# Fitting a nanobody to a Patulibacter phosphopantetheine-binding protein

The target is a phosphopantetheine-binding protein from Patulibacter, or possibly one domain of it: MTPAETSPVPRTIEELRRTVGGLVGEDPDAISDDDDLVLDWALDSVRAMTFVGGLRKAGVEVTLLELTEAPTLSAWWALISARADGAR

The starting binder is a nanobody of 121 residues: QVQLQESGGGLVQAGGSLRLSCTYSGQDFILIEAGWFRQAPGKERETVATIDYEGGSAQYADAVKGRFTISRDNAKDTVYLEMNSLKPEDTAVYYCASLDLTSGGRLILNWGQGTQVTVSS

A model of the two together, with the target as the first chain:
């Protein structure tokens, strides 16, 4: 297996929560699964673009437009996990 | 503010084709991405296709791959969705969306009003 397959892609919702804490500059444990990460938590645009770029480089084809359309931790996890392993 | 205007929806027979257009205008923004979403009655809104403004790369939902093509014409400030081999399950309101970066560094998601696509068998 290559390192790219284990790189920046969260493997659990809790790994994603930790990442999202960094994107919004807050304690991951303070973020509810259904909070609006863009409006309620002031998502850092540069960090969010970097996160999406890392996912896409690892073959997980999500876009920032899709993440902002459904801007919750639970929606992000559903999208990312569905696209992982099947990214073509 | 960014303004979005869709056109091209309508009624079409299964197996037919339509082209949707989304013209965008506005000031003081950088367009990051544009895309098409759809919502059928009783269902959640879902991604159909997206296109990166800068790189021009496109991404498609599995259900439309090989049948739909997203493209852009920067000279006309327009994003297109070419829909071929249409099926009744493609029936939905189709929404254009843009993700924009303001001069203040904020991301703003803008929506068109939606255009109905109805595919009859």
């Amino acid at each position: 297996m290559t390192p790219a397959e284990t790189s920046p892609v969260p493997r659990t919702i809790e790994e994603l929560r930790r990442t999202v804490g960094g994107l919004v500059g807050e304690d991951p444990d303070a973020i509810s699964d259904d909070d609006d990460l863009v409006l309620d938590w002031a998502l850092d645009s540069v960090r969010a673009m970097t996160f999406v770029g890392g996912l896409r480089k690892a073959g997980v084809e999500v876009t920032l437009l899709e993440l902002t359309e459904a801007p919750t931790l639970s929606a992000w996890w559903a999208l990312i996990s569905a696209r992982a392993d099947g990214a073509r | 503010q960014v303004q979005l205007q869709e056109s091209g929806g309508g009624l079409v027979q299964a197996g037919g084709s339509l082209r949707l257009s989304c013209t965008y205008s506005g000031q003081d923004f950088i367009l990051i991405e544009a895309g098409w979403f759809r919502q059928a009655p009783g269902k959640e809104r879902e991604t159909v296709a997206t296109i990166d403004y800068e790189g021009g790369s496109a991404q498609y939902a599995d259900a439309v791959k090989g049948r739909f093509t997203i493209s852009r014409d920067n000279a006309k400030d327009t994003v297109y969705l070419e829909m071929n081999s249409l099926k009744p399950e493609d029936t939905a309101v189709y929404y254009c969306a843009s993700l924009d970066l303001t001069s203040g560094g904020r991301l703003i998601l803008n929506w068109g009003q939606g255009t109905q696509v109805t595919v009859s068998s």

Numbering runs sequentially along each chain, without an antibody scheme. All structures and binding outcomes here come from computational prediction, with no assay behind them.

The site combines helices and loops. On the target, hydrophobic L64 and L65 lie among polar T63 and T68 and acidic E61, E66 and E69, with S45, M49 and R56 nearby. The nanobody meets this surface with all three CDR loops and part of its framework. Every mutation is in the binder, and each variant is compared with the working design, the best so far.

## 1. S57Y and R106Q

S57 in CDR2 grazes target R56, while R106 in CDR3 has no stable contact. Predicted binding is enhanced, and this becomes the working design. Neither new side chain holds a contact, although binder I32 now packs against target M49. Any benefit may be indirect.

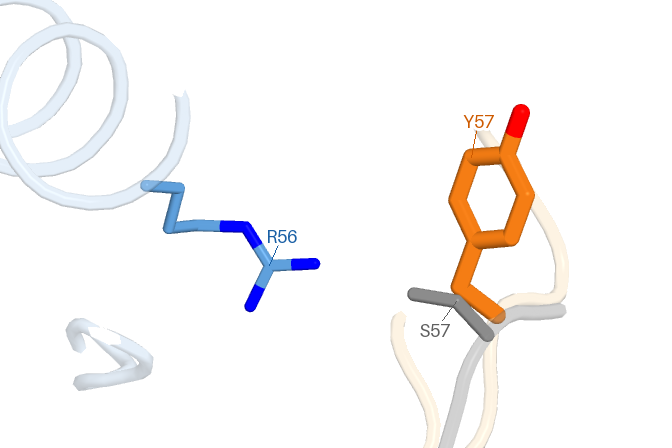
S57Y near target R56, with the old side chain gray, the new one orange and target residues blue. Here and below, any dashes link polar atoms that lie close in one sampled model; the discussion ignores those that don't recur across predictions.

## 2. L99A and L109I

Both leucines are in CDR3: L99 rests on target L64, L65 and T68, and L109 on E69. The predicted verdict is much worse, with no reliable placement of the binder. Shortening one packing residue while reshaping another may remove too much support.

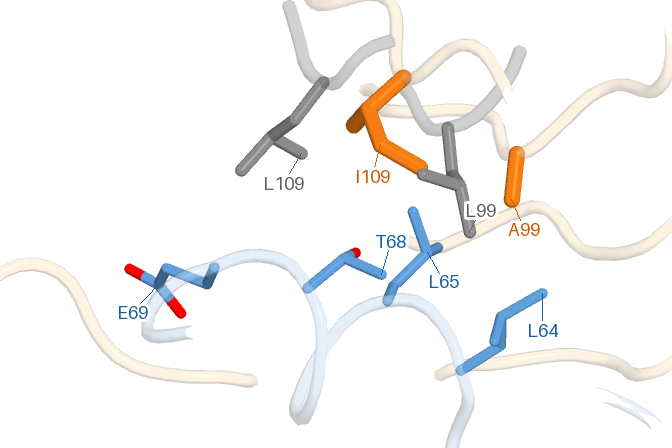
L99A and L109I with target L64, L65, T68 and E69.

## 3. A34M and Y53F

A34 in CDR1 brushes target L65, and Y53 in CDR2 makes no lasting contact. Predicted binding falls sharply, and the complex has no dependable arrangement. The sparse original contacts do not explain this.

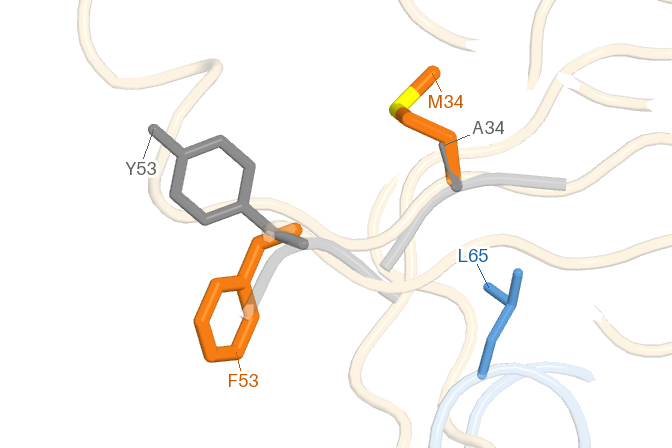
Y53F and A34M overlaid on the earlier pose, near target L65.

## 4. E33W and L107V

E33 in CDR1 packs against target T63 and L65, hydrogen bonding to T63 and the L65 backbone. L107 in CDR3 lies against target S45 and L64. This variant is predicted to bind far more loosely, and it finds no convincing position. Tryptophan cannot accept hydrogen bonds as a carboxylate does, and valine has less reach than leucine, so either could be responsible.

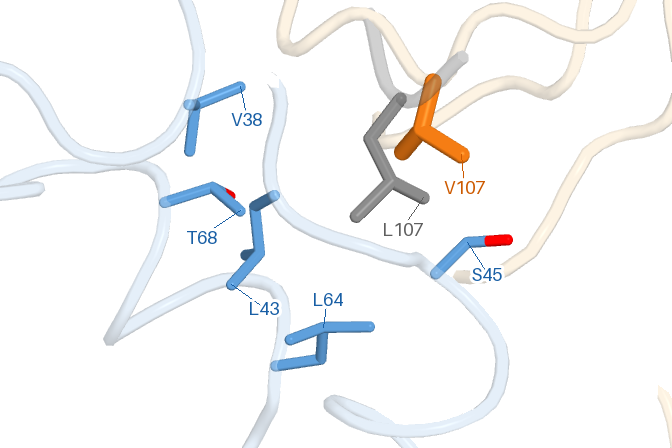
L107V overlaid on the earlier pose, among target V38, L43, S45, L64 and T68.

## 5. E33R, T50A and G105S

E33 is the hydrogen-bonding partner of target T63 and L65. T50 in CDR2 also touches L65, and the backbone of G105 in CDR3 bonds to target S45. With these mutations, expected affinity is much lower and the binding mode is unresolved. Replacing an acceptor with a donor at 33 is a plausible cause, though the other changes may contribute.

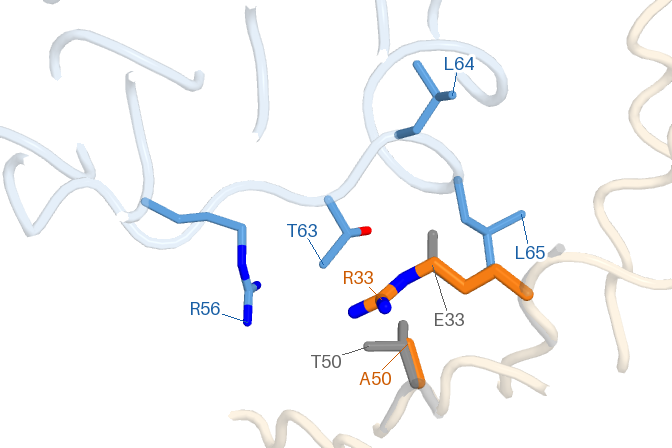
E33R and T50A overlaid on the earlier pose, with target R56, T63, L64 and L65.

## 6. E33I and L99R

E33 and L99 both contact target L65, and L99 also covers L64 and T68. Changing them greatly lowers predicted affinity, leaving no trustworthy pose. Isoleucine removes the side-chain hydrogen bonds, while arginine brings charge to a hydrophobic patch. Every replacement of E33 has fared badly, though always alongside other mutations.

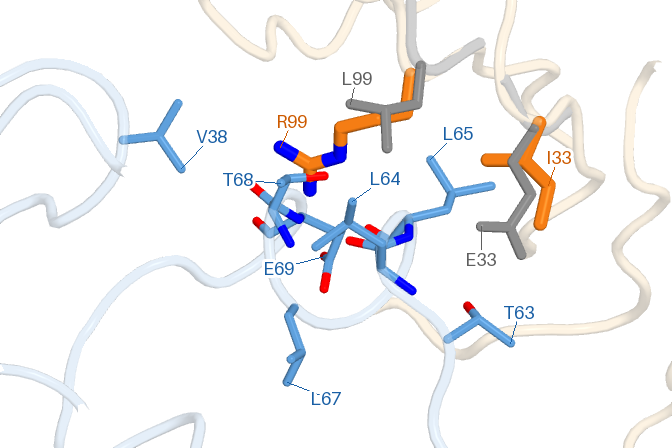
L99R and E33I overlaid on the earlier pose, around target T63, L64, L65 and T68.

## 7. L31I, G55D and A58T

L31 in CDR1 and G55 and A58 in CDR2 have no persistent target contacts. Modelled binding is strengthened, and all three mutations are carried forward. D55 forms a salt bridge with target R56, while I31 and T58 stay uninvolved. The charge pairing is the likeliest explanation, but it is not tested alone.

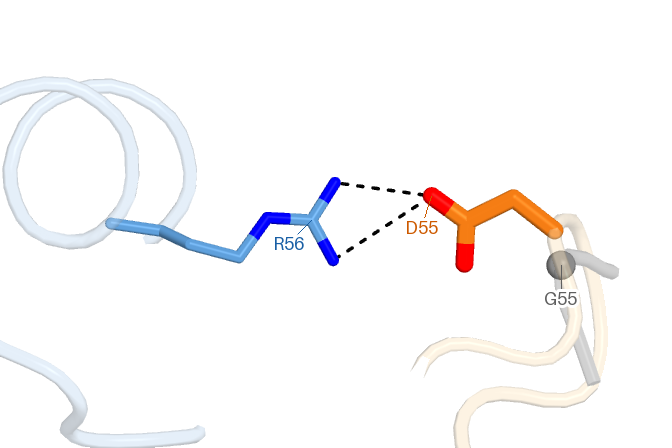
G55D beside target R56.

## 8. I32L and L99A

I32 in CDR1 skims target M49 and L64, and L99 packs against L64, L65 and T68. The computed result is weaker binding. L32 packs more fully, but A99 cannot reach target T68. Binder E33 and T50 gain packing, while E33 loses its bond to target T63 and framework F37 leaves target E69. The gains apparently do not cover the losses.

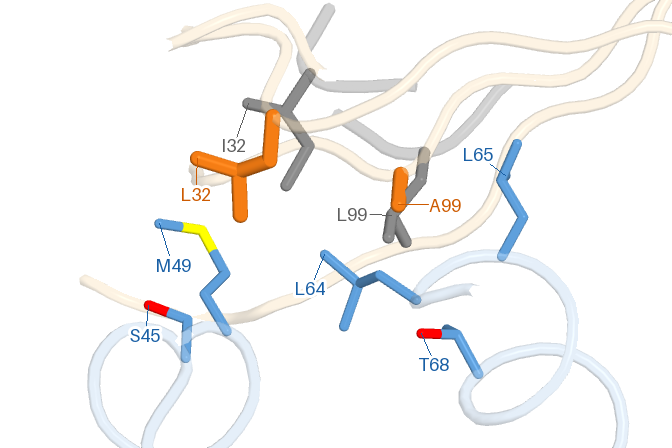
L99A and I32L with target S45, M49, L64, L65 and T68.

## 9. L99A and D100S

L99 covers the target's L64, L65 and T68, while its neighbor D100 has no regular partner. Predicted binding drops steeply. A99 again gives up T68 and S100 adds no contact. Despite new packing elsewhere, binder E33 loses target T63 altogether and F37 loses E69. D100 might help shape CDR3, which could explain the larger penalty.

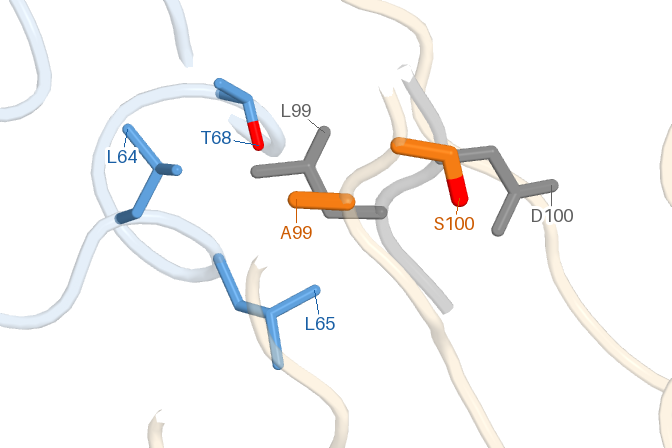
L99A and D100S near target L64, L65 and T68.

## 10. A34M and D52L

A34 lightly touches target L65, and D52 in CDR2 has no steady partner. Predicted binding is about on par with the working design, which stays unchanged. M34 still only brushes L65, and L52 grazes target R56. Methionine can evidently fit at 34, so the loss in variant 3 may reflect Y53F or that particular combination.

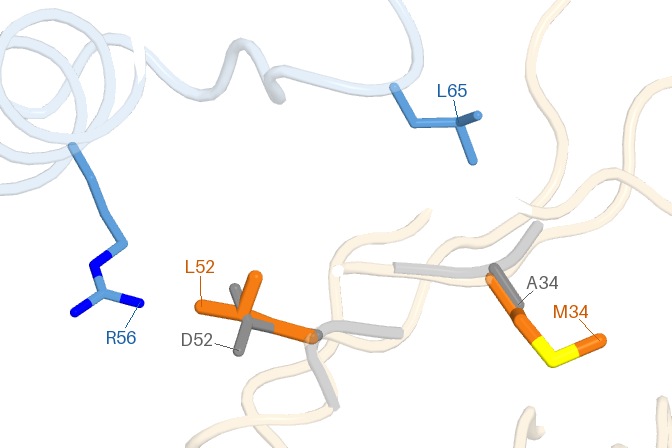
A34M and D52L near target R56 and L65.

## 11. D52L and L99A

D52 makes no sustained contact, whereas L99 sits against target L64, L65 and T68. With both replaced, affinity is predicted to be lower. L52 reaches target M49, but A99 loses T68. The contacts shift much as in variant 8, including loss of the bond from binder E33 to target T63. In this background, trimming L99 appears costly.

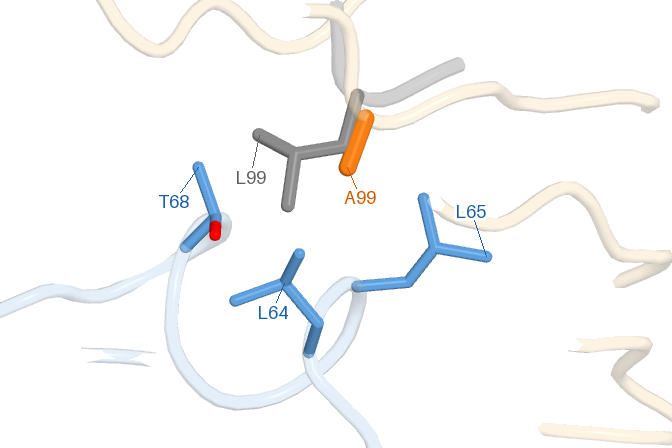
L99A facing target L64, L65 and T68.

## 12. D52L and L101A

D52 is again without a partner, and L101 in CDR3 just reaches target S45. The pair raises predicted affinity and joins the working design. L52 grazes target R56 and L64, and A101 still brushes S45.

The larger changes are elsewhere. Binder E33 trades target T63 for L64, T50 picks up T63, Q59 gains a hydrogen bond to E61, and F37 leaves E69. Since D52L brought no gain with its earlier partners, L101A may help the binder settle differently.

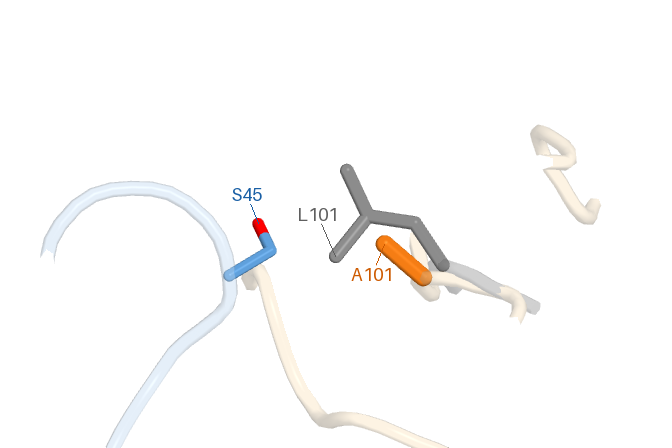
L101A next to target S45.

## 13. L52Y and G105K

L52 skims target R56 and L64, and G105 pairs backbone to backbone with target S45. Predicted binding is diminished. Yet Y52 packs on target T63 and bonds to the L64 backbone, while K105 touches V46 and adds a backbone bond to S45. The contact shifts of variant 12 reverse, suggesting that the larger side chains disturb that fit.

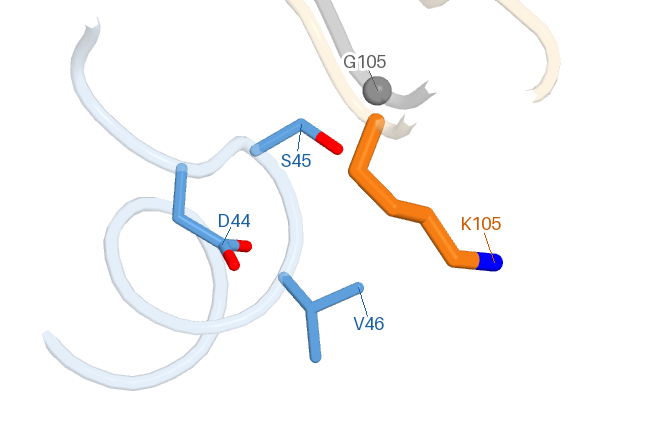
G105K with target D44, S45 and V46.

## 14. Q59T and L99M

Q59 in CDR2 hydrogen bonds to target E61 and packs against E61 and T63. L99 covers target L64, L65 and T68. The prediction is for poorer binding. M99 keeps the leucine's partners, and T59 keeps its packing but loses the hydrogen bond. Threonine's shorter reach is a reasonable suspect, though methionine's flexibility could also cost something.

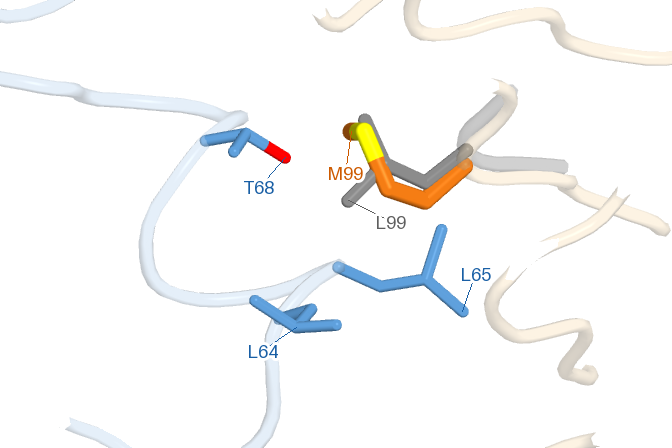
L99M against target L64, L65 and T68.

## 15. L99A and G105N

L99 contacts target L64, L65 and T68, and G105 holds target S45 through its backbone. Predicted binding improves, and both mutations are kept. A99 loses T68 as before, while the N105 backbone adds a bond to S45. Binder I32, E33 and L52 gain packing on target L64, T63 and M49 respectively, and L107 leaves target D44.

K105 made the same S45 bonds, so those alone do not guarantee a gain. Alanine at 99 may suit only a setting that includes N105 or the changes from variant 12.

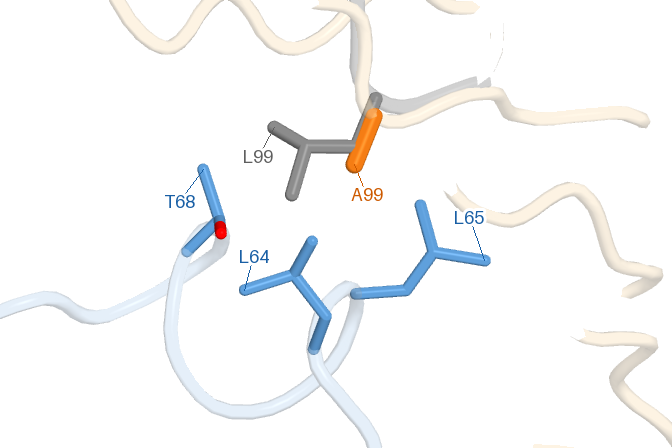
L99A beside target L64, L65 and T68.

## 16. D28G and I32L

In CDR1, D28 has no stable contact and I32 packs against target M49 and L64. Predicted binding is essentially level, so the working design stands. L32 keeps the same partners and G28 has none. Binder E54 gains target M49 as L107 loses L64, perhaps an even exchange.

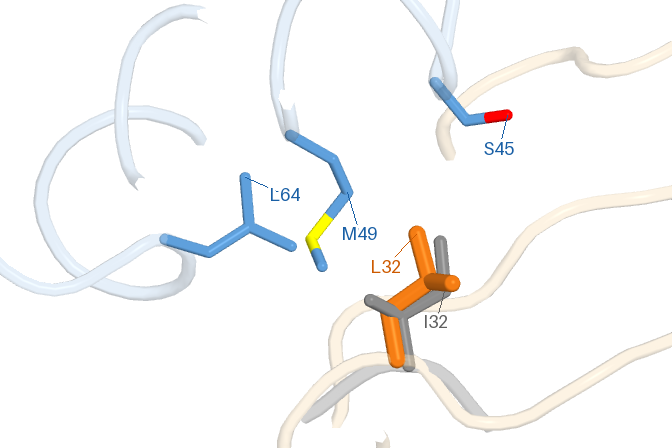
I32L with target S45, M49 and L64.

## 17. I32P, L107P and L109N

I32 packs on target M49 and L64, L107 on S45, L64 and T68, and L109 on T68 and E69. Expected affinity is far lower, and no credible complex emerges. The prolines probably distort their loops, while all three mutations reduce hydrophobic surface.

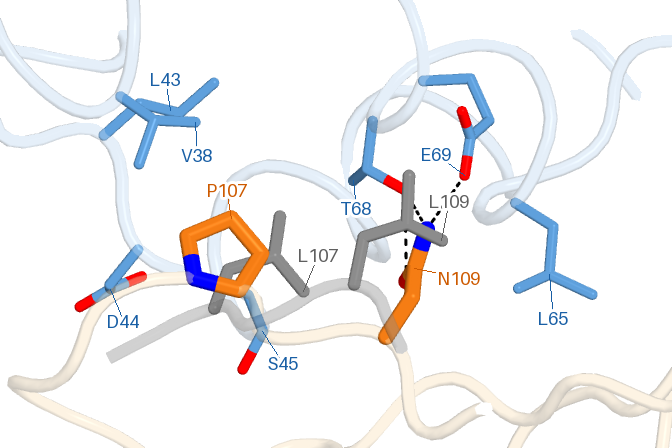
L107P and L109N near target S45, L65, T68 and E69.

## 18. I32V, A97K and L107F

I32 lies against target M49 and L64, A97 at the base of CDR3 grazes L65, and L107 covers S45, L64 and T68. The mutations cut predicted affinity severely. V32 keeps its partners, K97 packs on L65 and bonds to its backbone, and F107 extends to target V38, D44 and A48. However, binder A99 loses L65 and L109 loses E69. Crowding, or burial of the lysine's charge, may outweigh the added contacts.

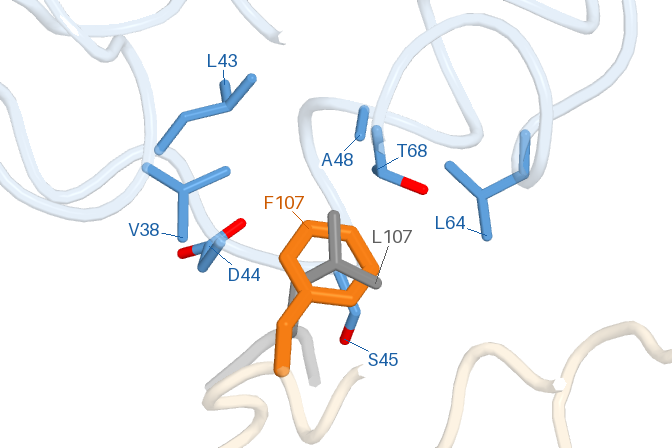
L107F among target V38, D44, S45, A48, L64 and T68.

## 19. Q59T and A97Y

Q59 packs against target E61 and T63, and A97 sits at the edge of L65. Modelled binding is greatly weakened. T59 barely reaches E61, and Y97 presses on L65. Despite gains elsewhere, binder E33 loses its packing on L65 and framework T47 loses target E66 entirely. As with lysine, bulk at 97 may displace neighboring contacts.

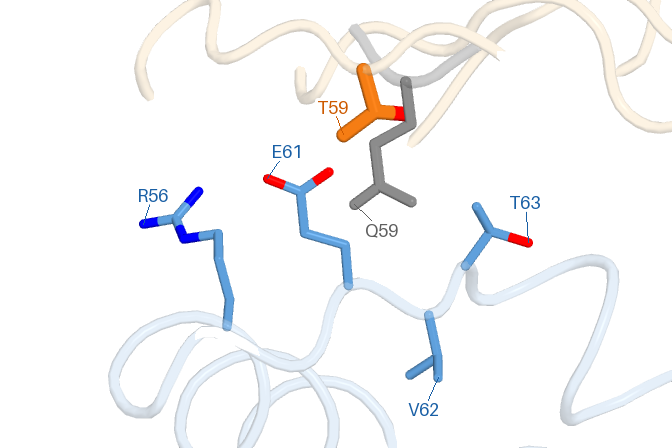
Q59T near target R56, E61, V62 and T63.

## The resulting design

The best design overall is variant 15: QVQLQESGGGLVQAGGSLRLSCTYSGQDFIIIEAGWFRQAPGKERETVATILYEDGYTQYADAVKGRFTISRDNAKDTVYLEMNSLKPEDTAVYYCASADATSGNQLILNWGQGTQVTVSS

It carries L31I, D52L, G55D, S57Y, A58T, L99A, L101A, G105N and R106Q. It is predicted to bind far better than the starting nanobody, with a confidently modelled interface.

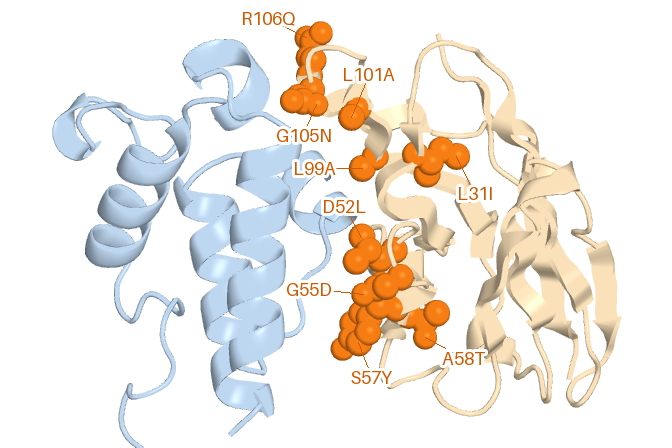
The final complex, with the target pale blue, the binder pale orange and side chains that differ from the start as orange spheres.

## What this target wants

The predictions favor close, uncrowded packing around target L64 and L65, supplied by binder I32, E33, F37, T50, A99 and L107. Glutamate suits 33, where it hydrogen bonds to the backbone of both leucines. Aliphatic side chains at 32 and 52 cover target M49, and leucines at 107 and 109 cover T68. The preference at 99 depends on context, with alanine favored only alongside L52, A101 and N105.

Around this center, the predictions favor complementary charges and hydrogen bonds. Binder D55 pairs with target R56, and binder R45 with target E69, against which W111 also packs. Binder T47 bonds to target E66. Y57 ends up packing on target R56 and bonding to E61, Q59 lies against E61 and T63, and the N105 backbone holds target S45.

The predictions argue against replacing E33, enlarging A97, shortening Q59, putting charge at 99, or swapping out L107 and L109, although each was tried only in combination. Extra contacts seem to help only when the surrounding interface can accommodate them.